Target, a ribosomal protein eL8/eL30/eS12/Gadd45 domain-containing protein from Eubacteriales: MNEKERLLSFLGIARRAQKLSMGADAAQEAMQKGKTKLLLLASDLSERSERSARAAAQAASTPVLPAGVTMDEIAFSVGKRTGILAVNDSGFAGKLRAMLEEAAPAGMTEEVDSIDD

Starting design, a 72-residue minibinder: DDEPLERLKEYIDILREFVDGDGIEPFDEASERFINSFNANGSDSLDDVMDYLLEFFEEFRSLIRRRRRRRQ

Backbone model:
């Protein structure tokens, strides 16, 4: 199973565990209540929606990462087509962050860790 | 902060709501094995909880529905 499939599986588990707020309004509410540990943005989210989500996350001091998956892939995993996912659990957030940093080092131009062989 | 073993049990209990009655016995047997293995390894991090949870979910995915079991 590749890293994208593992990430989508984790999102599916998080949804079932009720640790995932799906969509802009639900995510904003969770962030405002201080529940959210990580905000994930779909790779095909519109620039307008991305700016709005990042502003809401900044106001709530919530870390943001690109998820590297499309809204259609998210829909298949969590059952709702959305580009904005708030992860409201430290365990899921920590693992998801580690997976995403391993697959695509945090915005560095090169050499941080190219460990995928 | 939170106790890792209790977190694992909580996640597994939630997933149980997505298992049909025919799958409950094998689900419970599998969950006991995974919880015992986690405890026996002396794991105390949330990263380990999530690894065990993912392995459990992937192995028993066919028993765990996308929608929660309806209450009759």
């Amino acid at each position: 199973m590749n890293e994208k499939e593992r990430l989508l599986s984790f999102l599916g588990i998080a949804r079932r565990a009720q640790k995932l707020s799906m969509g802009a309004d639900a995510a904003q509410e969770a962030m405002q209540k201080g529940k959210t540990k990580l905000l994930l943005l779909a790779s095909d989210l519109s620039e307008r929606s991305e700016r709005s989500a990042r502003a809401a996350a900044q106001a709530a001091s919530t870390p943001v990462l690109p998820a590297g998956v499309t809204m259609d892939e998210i829909a298949f995993s969590v059952g709702k087509r959305t580009g904005i996912l708030a992860v409201n659990d430290s365990g899921f957030a920590g693992k998801l962050r580690a997976m995403l940093e391993e697959a695509a080092p945090a915005g560095m131009t090169e050499e941080v860790d190219s460990i995928d062989d | 902060d939170d106790e890792p073993l209790e977190r694992l049990k909580e996640y597994i209990d939630i997933l149980r709501e997505f298992v049909d009655g025919d799958g409950i016995e094998p689900f419970d047997e599998a969950s006991e094995r995974f919880i015992n293995s986690f405890n026996a390894n002396g794991s105390d991090s949330l990263d380990d909880v999530m690894d065990y949870l993912l392995e459990f979910f992937e192995e028993f995915r066919s028993l765990i529905r996308r929608r929660r079991r309806r209450r009759q």

The site on the target is mostly helical. Its nonpolar part includes Phe10, Ile13, Ala17, Gly91, Phe92 and Met99, and its charged residues include Arg6, Arg15, Arg16, Lys95 and, in a loop, Asp89. The starting design meets this surface with helices 1 and 3. Each design below is made from the running best and compared with it. All structures and binding outcomes here come from computation, and none has been measured.

## Design 1: L54D/F57Y

In binder helix 3, Leu54 rests against target Arg6 and Phe10, and Phe57 against target Ile13 and Arg16. L54D/F57Y is strongly disfavored by the calculation, so the starting design remains the running best. No reliable bound arrangement emerges. A carboxylate beside the target's Phe10 ring is probably costly, although the tyrosine may contribute too.

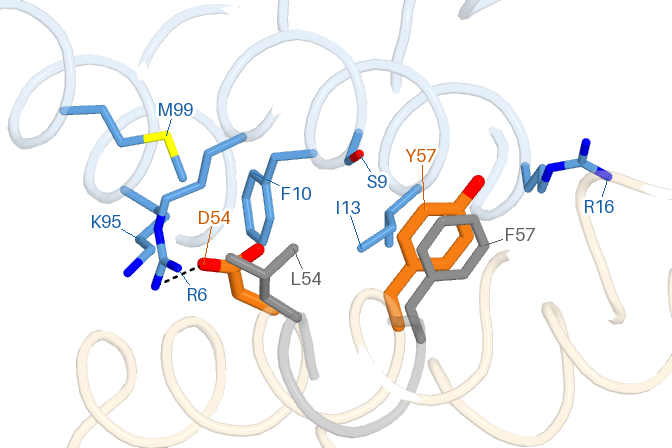
L54D/F57Y near target Arg6, Phe10, Ile13 and Arg16, with old side chains gray, new ones orange and target residues blue. The close-ups each come from a single predicted structure, whose polar contacts are dashed; the description keeps to bonds found in a majority of the models.

## Design 2: I14Y/L15R/L46I

Binder Ile14, Leu15 and Leu46 touch target Ala17, Arg16 and Gly91, respectively. I14Y/L15R/L46I is predicted to impair binding severely, and the binder's placement becomes uncertain. The new arginine may repel target Arg16, and tyrosine may be too bulky beside target Ala17, but the effects cannot be separated.

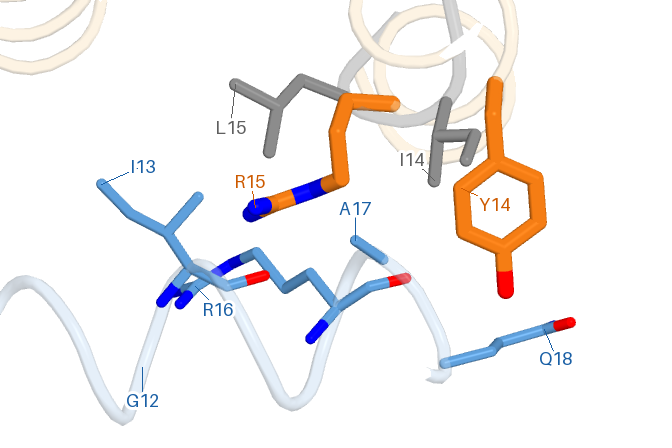
I14Y/L15R laid onto the earlier design's pose, near target Ile13, Arg16 and Ala17.

## Design 3: R7E/F57Y

Binder Arg7 forms a salt bridge with target Asp89, while Phe57 lies against target Ile13 and Arg16. By the score, R7E/F57Y is far inferior. Tyr57 keeps the contact with target Ile13 and hydrogen bonds to target Arg16, but Glu7 has no lasting partner. Replacing an attractive charge pair with two acids could explain the loss, though a cost from tyrosine is not excluded.

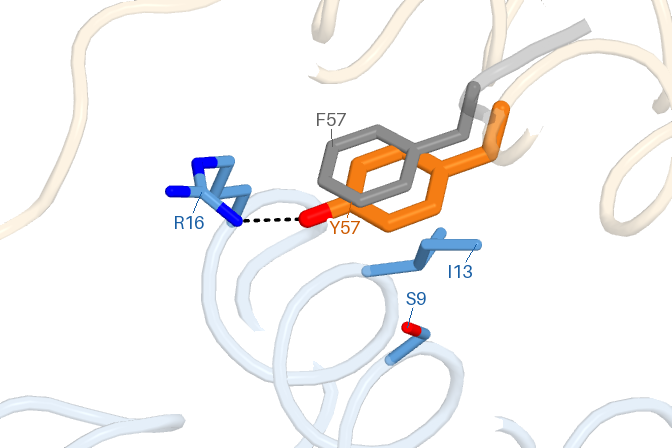
F57Y with target Ser9, Ile13 and Arg16.

## Design 4: F18I/D51L

Binder Phe18 only grazes target Arg16, whereas Asp51 makes a salt bridge with target Lys95. The calculation heavily disfavors F18I/D51L and yields no dependable complex. Leucine cannot pair with a lysine's charge, so the missing bridge is a plausible cause, with the isoleucine's share unknown.

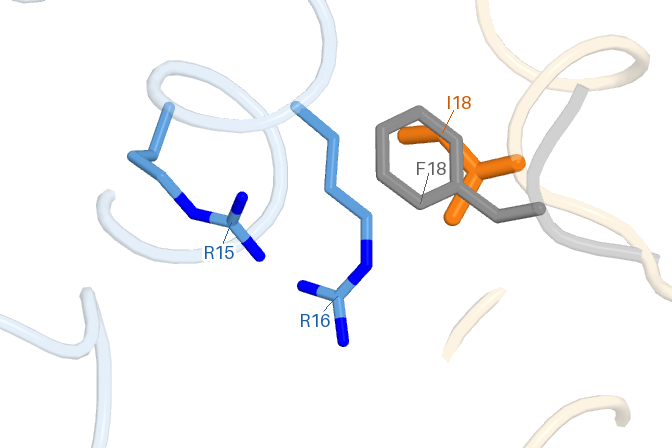
F18I superimposed on the earlier design's pose, beside target Arg15 and Arg16.

## Design 5: R7K/F57L/I64V

Binder Arg7 pairs with target Asp89, Phe57 covers target Ile13 and Arg16, and the binder's loop residue Ile64 has no regular contact. R7K/F57L/I64V is much inferior by the score, leaving the binding geometry unresolved. Each substitution preserves charge or nonpolar character, which suggests that reach and shape also matter at one or more of these positions.

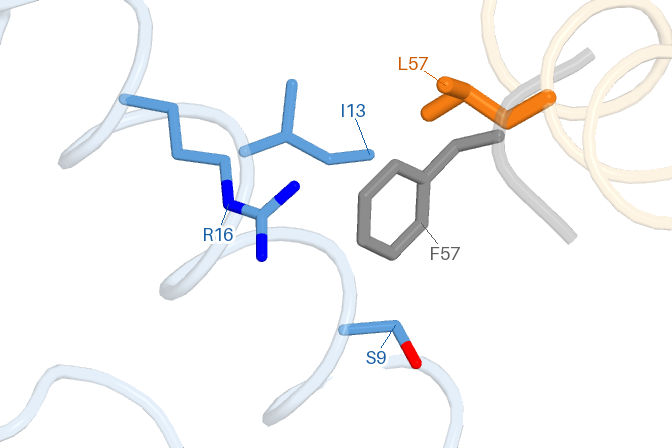
F57L beside target Ser9, Ile13 and Arg16.

## Design 6: P4G/F18D

In binder helix 1, Pro4 makes no sustained target contact and Phe18 brushes target Arg16. P4G/F18D is predicted to improve binding and becomes the running best, with both substitutions carried forward. Asp18 forms a salt bridge with target Arg16, while Gly4 stays unengaged. Trading a marginal aromatic contact for a charge pair is the likely benefit, although an indirect effect of glycine is possible. In this model, binder Arg7 no longer holds a steady target contact.

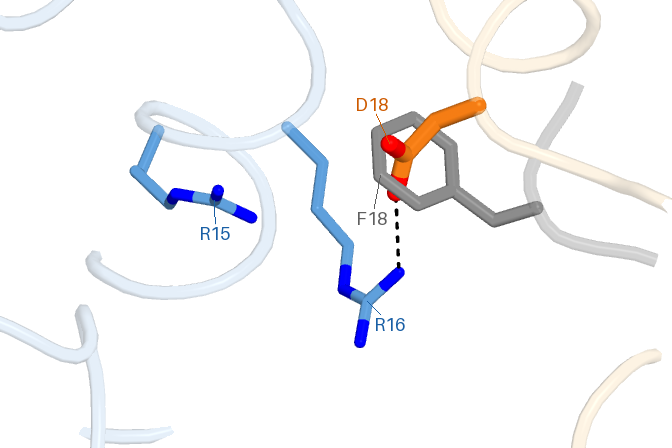
F18D with target Arg15 and Arg16.

## Design 7: R7E/E32R/L46S

Binder Leu46 sits against target Gly91, and neither Arg7 nor Glu32 consistently reaches the target. R7E/E32R/L46S is strongly disfavored by the calculation, with no trustworthy pose. Glycine leaves backbone exposed for a large side chain to cover, and serine may be too small for that. The two charge reversals could add to the cost.

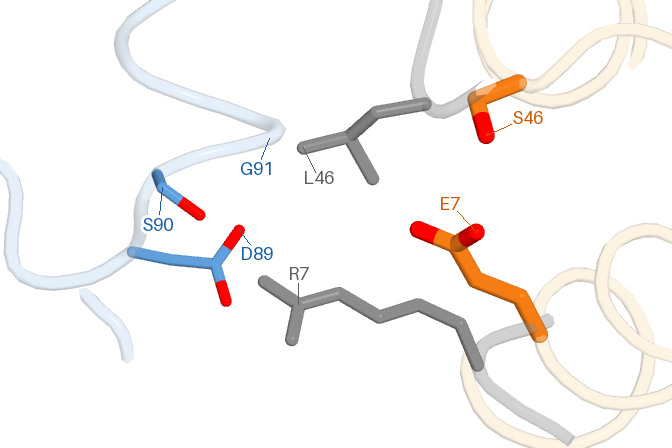
L46S/R7E near target Asp89, Ser90 and Gly91.

## Design 8: L46E/F57H

Binder Leu46 covers target Gly91, and Phe57 leans on target Ile13 and Arg16. L46E/F57H is inferior by the score. Glu46 still lies against target Gly91 and hydrogen bonds to its backbone and to target Ser90. His57 touches target Ile13 and hydrogen bonds to target Arg16. These new bonds may not repay the cost of taking polar groups out of water and giving up nonpolar surface.

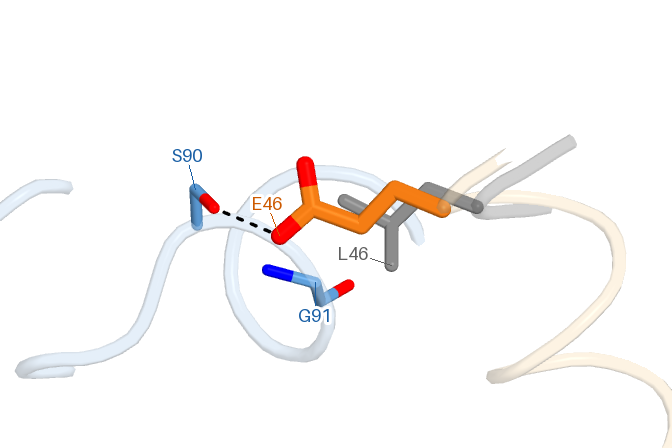
L46E beside target Ser90 and Gly91.

## Design 9: E3P/R7E/R61M

Binder Glu3 and Arg7 lack stable target partners, and Arg61 just reaches target Ser9. E3P/R7E/R61M is predicted to impair binding greatly, and no convincing complex forms. The old contacts do not explain so large a change. Proline might alter the start of helix 1, or the loss of two arginines might shift longer-range electrostatics.

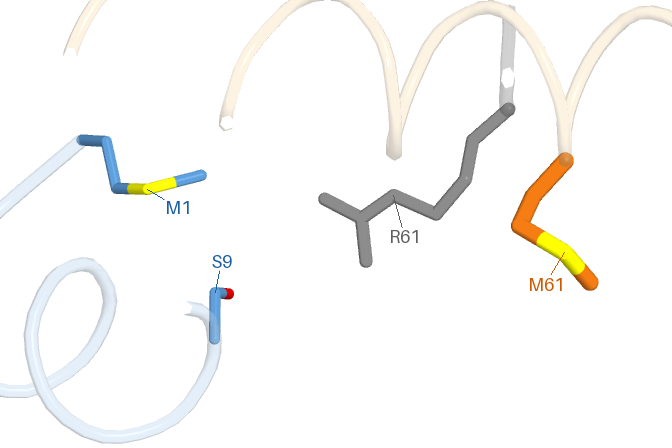
R61M with target Met1 and Ser9.

## Design 10: L46E/R70A

Binder Leu46 contacts target Gly91, while Arg70, in the binder's tail, has no persistent contact. The calculation disfavors L46E/R70A. Glu46 again rests on target Gly91 and hydrogen bonds to its backbone, and Ala70 remains unengaged. With both Glu46 designs falling behind, leucine appears to suit this spot better, though neither tests the substitution alone.

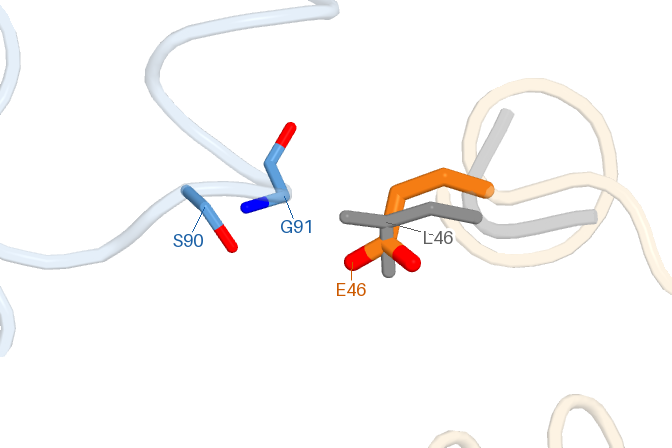
L46E near target Ser90 and Gly91.

## Design 11: L46I/R61D

Binder Leu46 lies over target Gly91, and Arg61 skims target Ser9. L46I/R61D is predicted to impair binding. Ile46 retains the contact with target Gly91, Asp61 lightly touches target Arg16, and binder Asp18 gains packing against that same arginine. The contacts offer no clear cause, although isoleucine and aspartate both generally favor helices less than the residues they replace.

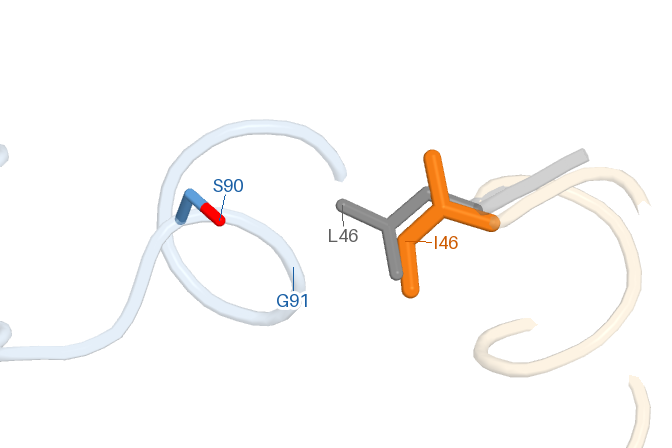
L46I with target Ser90 and Gly91.

## Design 12: L15R/L54I

In the running best, binder Leu15 nestles against target Ile13, Arg16 and Ala17, and Leu54 meets target Phe10. L15R/L54I is far inferior by the score, and its bound position is unclear. As in design 2, binder Arg15 would bring positive charge close to target Arg16. The branched isoleucine may also fit the target's Phe10 less well.

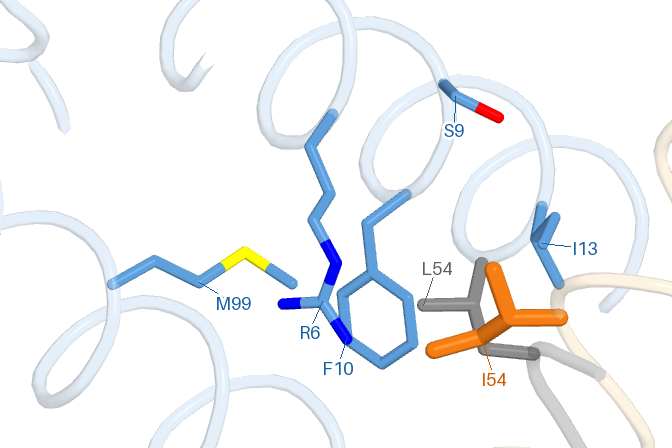
L54I laid onto the earlier design's pose, among target Arg6, Phe10, Ile13 and Met99.

## Design 13: L53M/F57Y/E58D

Along binder helix 3, Leu53 touches target Phe92, Phe57 touches target Ile13 and Arg16, and Glu58 grazes target Met1. The calculation strongly disfavors L53M/F57Y/E58D and cannot place the binder reliably. All three Tyr57 designs fall far behind, hinting that the added hydroxyl is poorly tolerated, but each carries other interface substitutions.

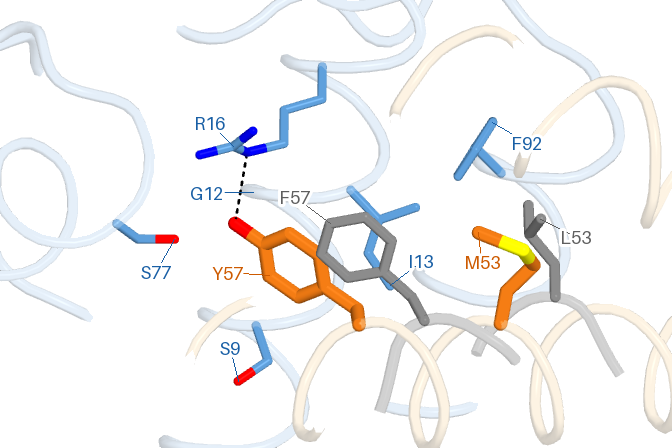
F57Y/L53M near target Ser9, Ile13, Arg16 and Phe92.

## Design 14: R7A/L15N

Binder Arg7 has no regular partner, whereas Leu15 contacts target Ile13, Arg16 and Ala17. R7A/L15N is predicted to impair binding sharply, with no well-defined complex. Asparagine's polar amide is probably a poor substitute for leucine on this largely nonpolar patch, though removing the arginine may matter as well.

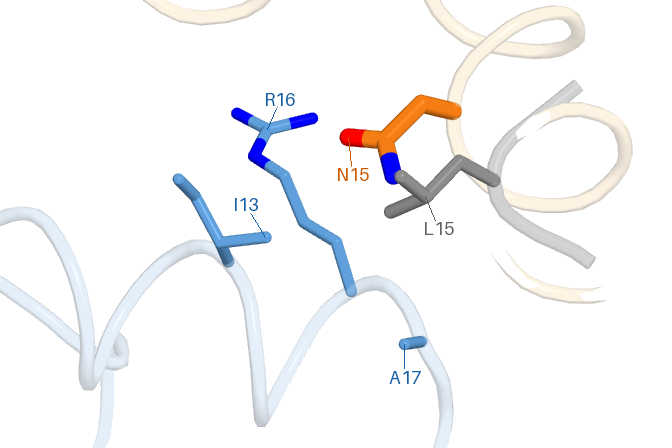
L15N superimposed on the earlier design's pose, with target Ile13, Arg16 and Ala17.

## Design 15: L46F/L54Y

Binder Leu46 and Leu54 rest on target Gly91 and Phe10, respectively, and L46F/L54Y makes both aromatic. By the score, the result is much inferior. No credible pose is found. One or both rings may be too large to let helix 3 settle against the target.

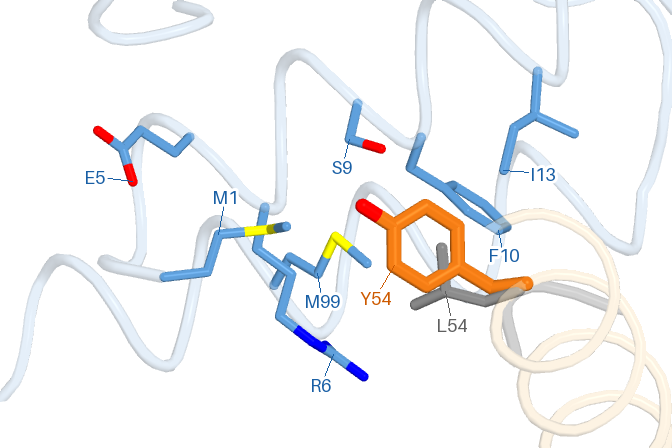
L54Y laid onto the earlier design's pose, near target Arg6, Phe10, Ile13 and Met99.

## Design 16: E29R/D47A/E58L

Binder Glu29, in helix 2, has no lasting target contact, Asp47 forms a salt bridge with target Lys95, and Glu58 brushes target Met1. E29R/D47A/E58L is favored by the calculation, and all three substitutions enter the running best. Leu58 packs against target Met1 and Arg6, and binder Glu55 gains a salt bridge with that arginine. Neither Arg29 nor Ala47 engages the target steadily.

The added contacts plausibly outweigh the lost bridge, especially as binder Asp51 still pairs with target Lys95. Because the substitutions come together, none can take the credit alone.

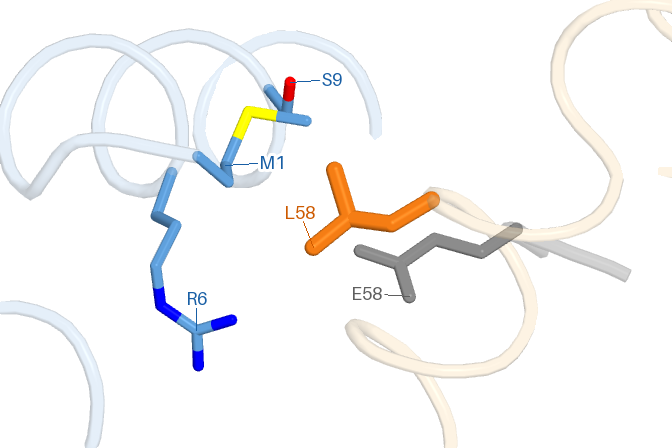
E58L with target Met1, Arg6 and Ser9.

## Design 17: R7L/F57H

Binder Arg7 remains without a steady partner, and Phe57 now spans target Ser9, Ile13 and Arg16. R7L/F57H is predicted to impair binding severely and gives no dependable pose. The smaller, more polar histidine probably covers this patch less well. The loss exceeds that of design 8, which also has His57, so Leu7 or the changed background may contribute.

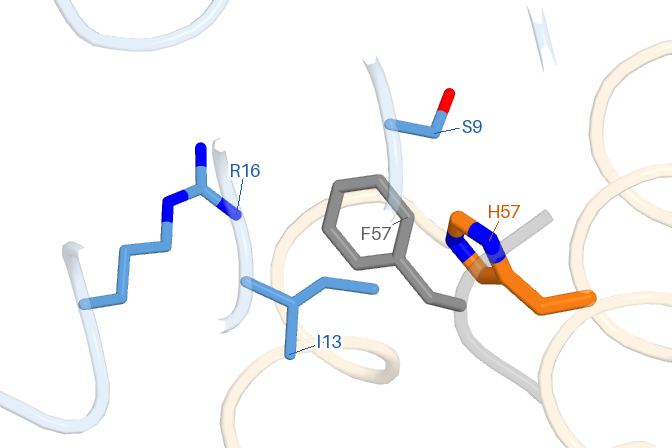
F57H beside target Ser9, Ile13 and Arg16.

## Design 18: M50V/D51N/R67E

Binder Met50 fits among target Phe10, Gly91, Phe92 and Lys95, Asp51 pairs with that lysine, and Arg67 lies near the like-charged target Arg15. The calculation heavily disfavors M50V/D51N/R67E, and the bound arrangement is uncertain. Valine lacks methionine's reach and asparagine lacks aspartate's charge, so these losses may overwhelm any relief of repulsion by Glu67.

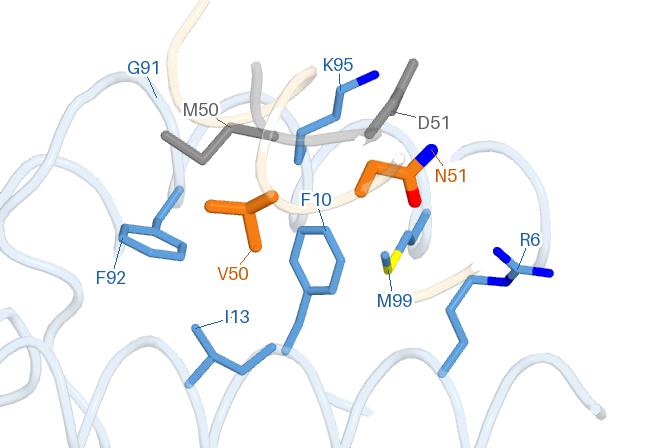
M50V/D51N among target Phe10, Gly91, Phe92 and Lys95.

## The overall best and what the target wants

Design 16 is the overall best. It carries P4G/F18D/E29R/D47A/E58L, is far superior to the starting design by the score, and has a confidently predicted interface.

Final sequence: DDEGLERLKEYIDILREDVDGDGIEPFDRASERFINSFNANGSDSLADVMDYLLEFFLEFRSLIRRRRRRRQ

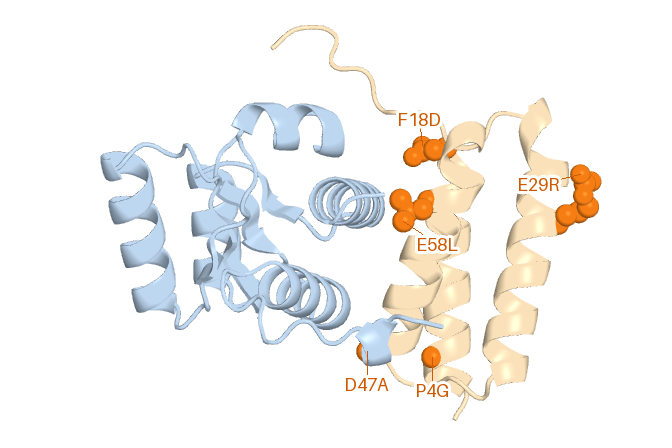
The whole final complex, with the target pale blue, the binder pale orange and side chains that differ from the start as orange spheres.

The predictions favor a nonpolar face on binder helix 3. Leu46 covers target Gly91, while binder Met50, Leu53 and Leu54 share the patch formed by target Phe10, Ile13, Phe92 and Met99. Binder Phe57 spans target Ser9, Ile13 and Arg16, and Leu58 extends the face to target Met1 and Arg6. From binder helix 1, Tyr11 packs against target Ala17 and Phe92, and Ile14 against target Arg16 and Ala17. Around this core, the favored design matches acids to the target's basic residues: binder Asp18 with target Arg16, Asp51 with target Lys95, and Glu55 with target Arg6.

The predictions disfavor designs that put polar side chains at binder positions 15, 46, 54 or 57, even where new hydrogen bonds form. They also disfavor those that exchange binder Leu46 or Leu54 for isoleucine or aromatic residues, shorten Met50, or remove the charge of Asp51. Binder Arg7 is prudent to keep, since every design replacing it falls far behind, even after its steady contact disappears. All of these preferences are inferred from combined substitutions, and together they point to closely fitting nonpolar side chains at the center, with acidic partners for target Arg6, Arg16 and Lys95 at the edges.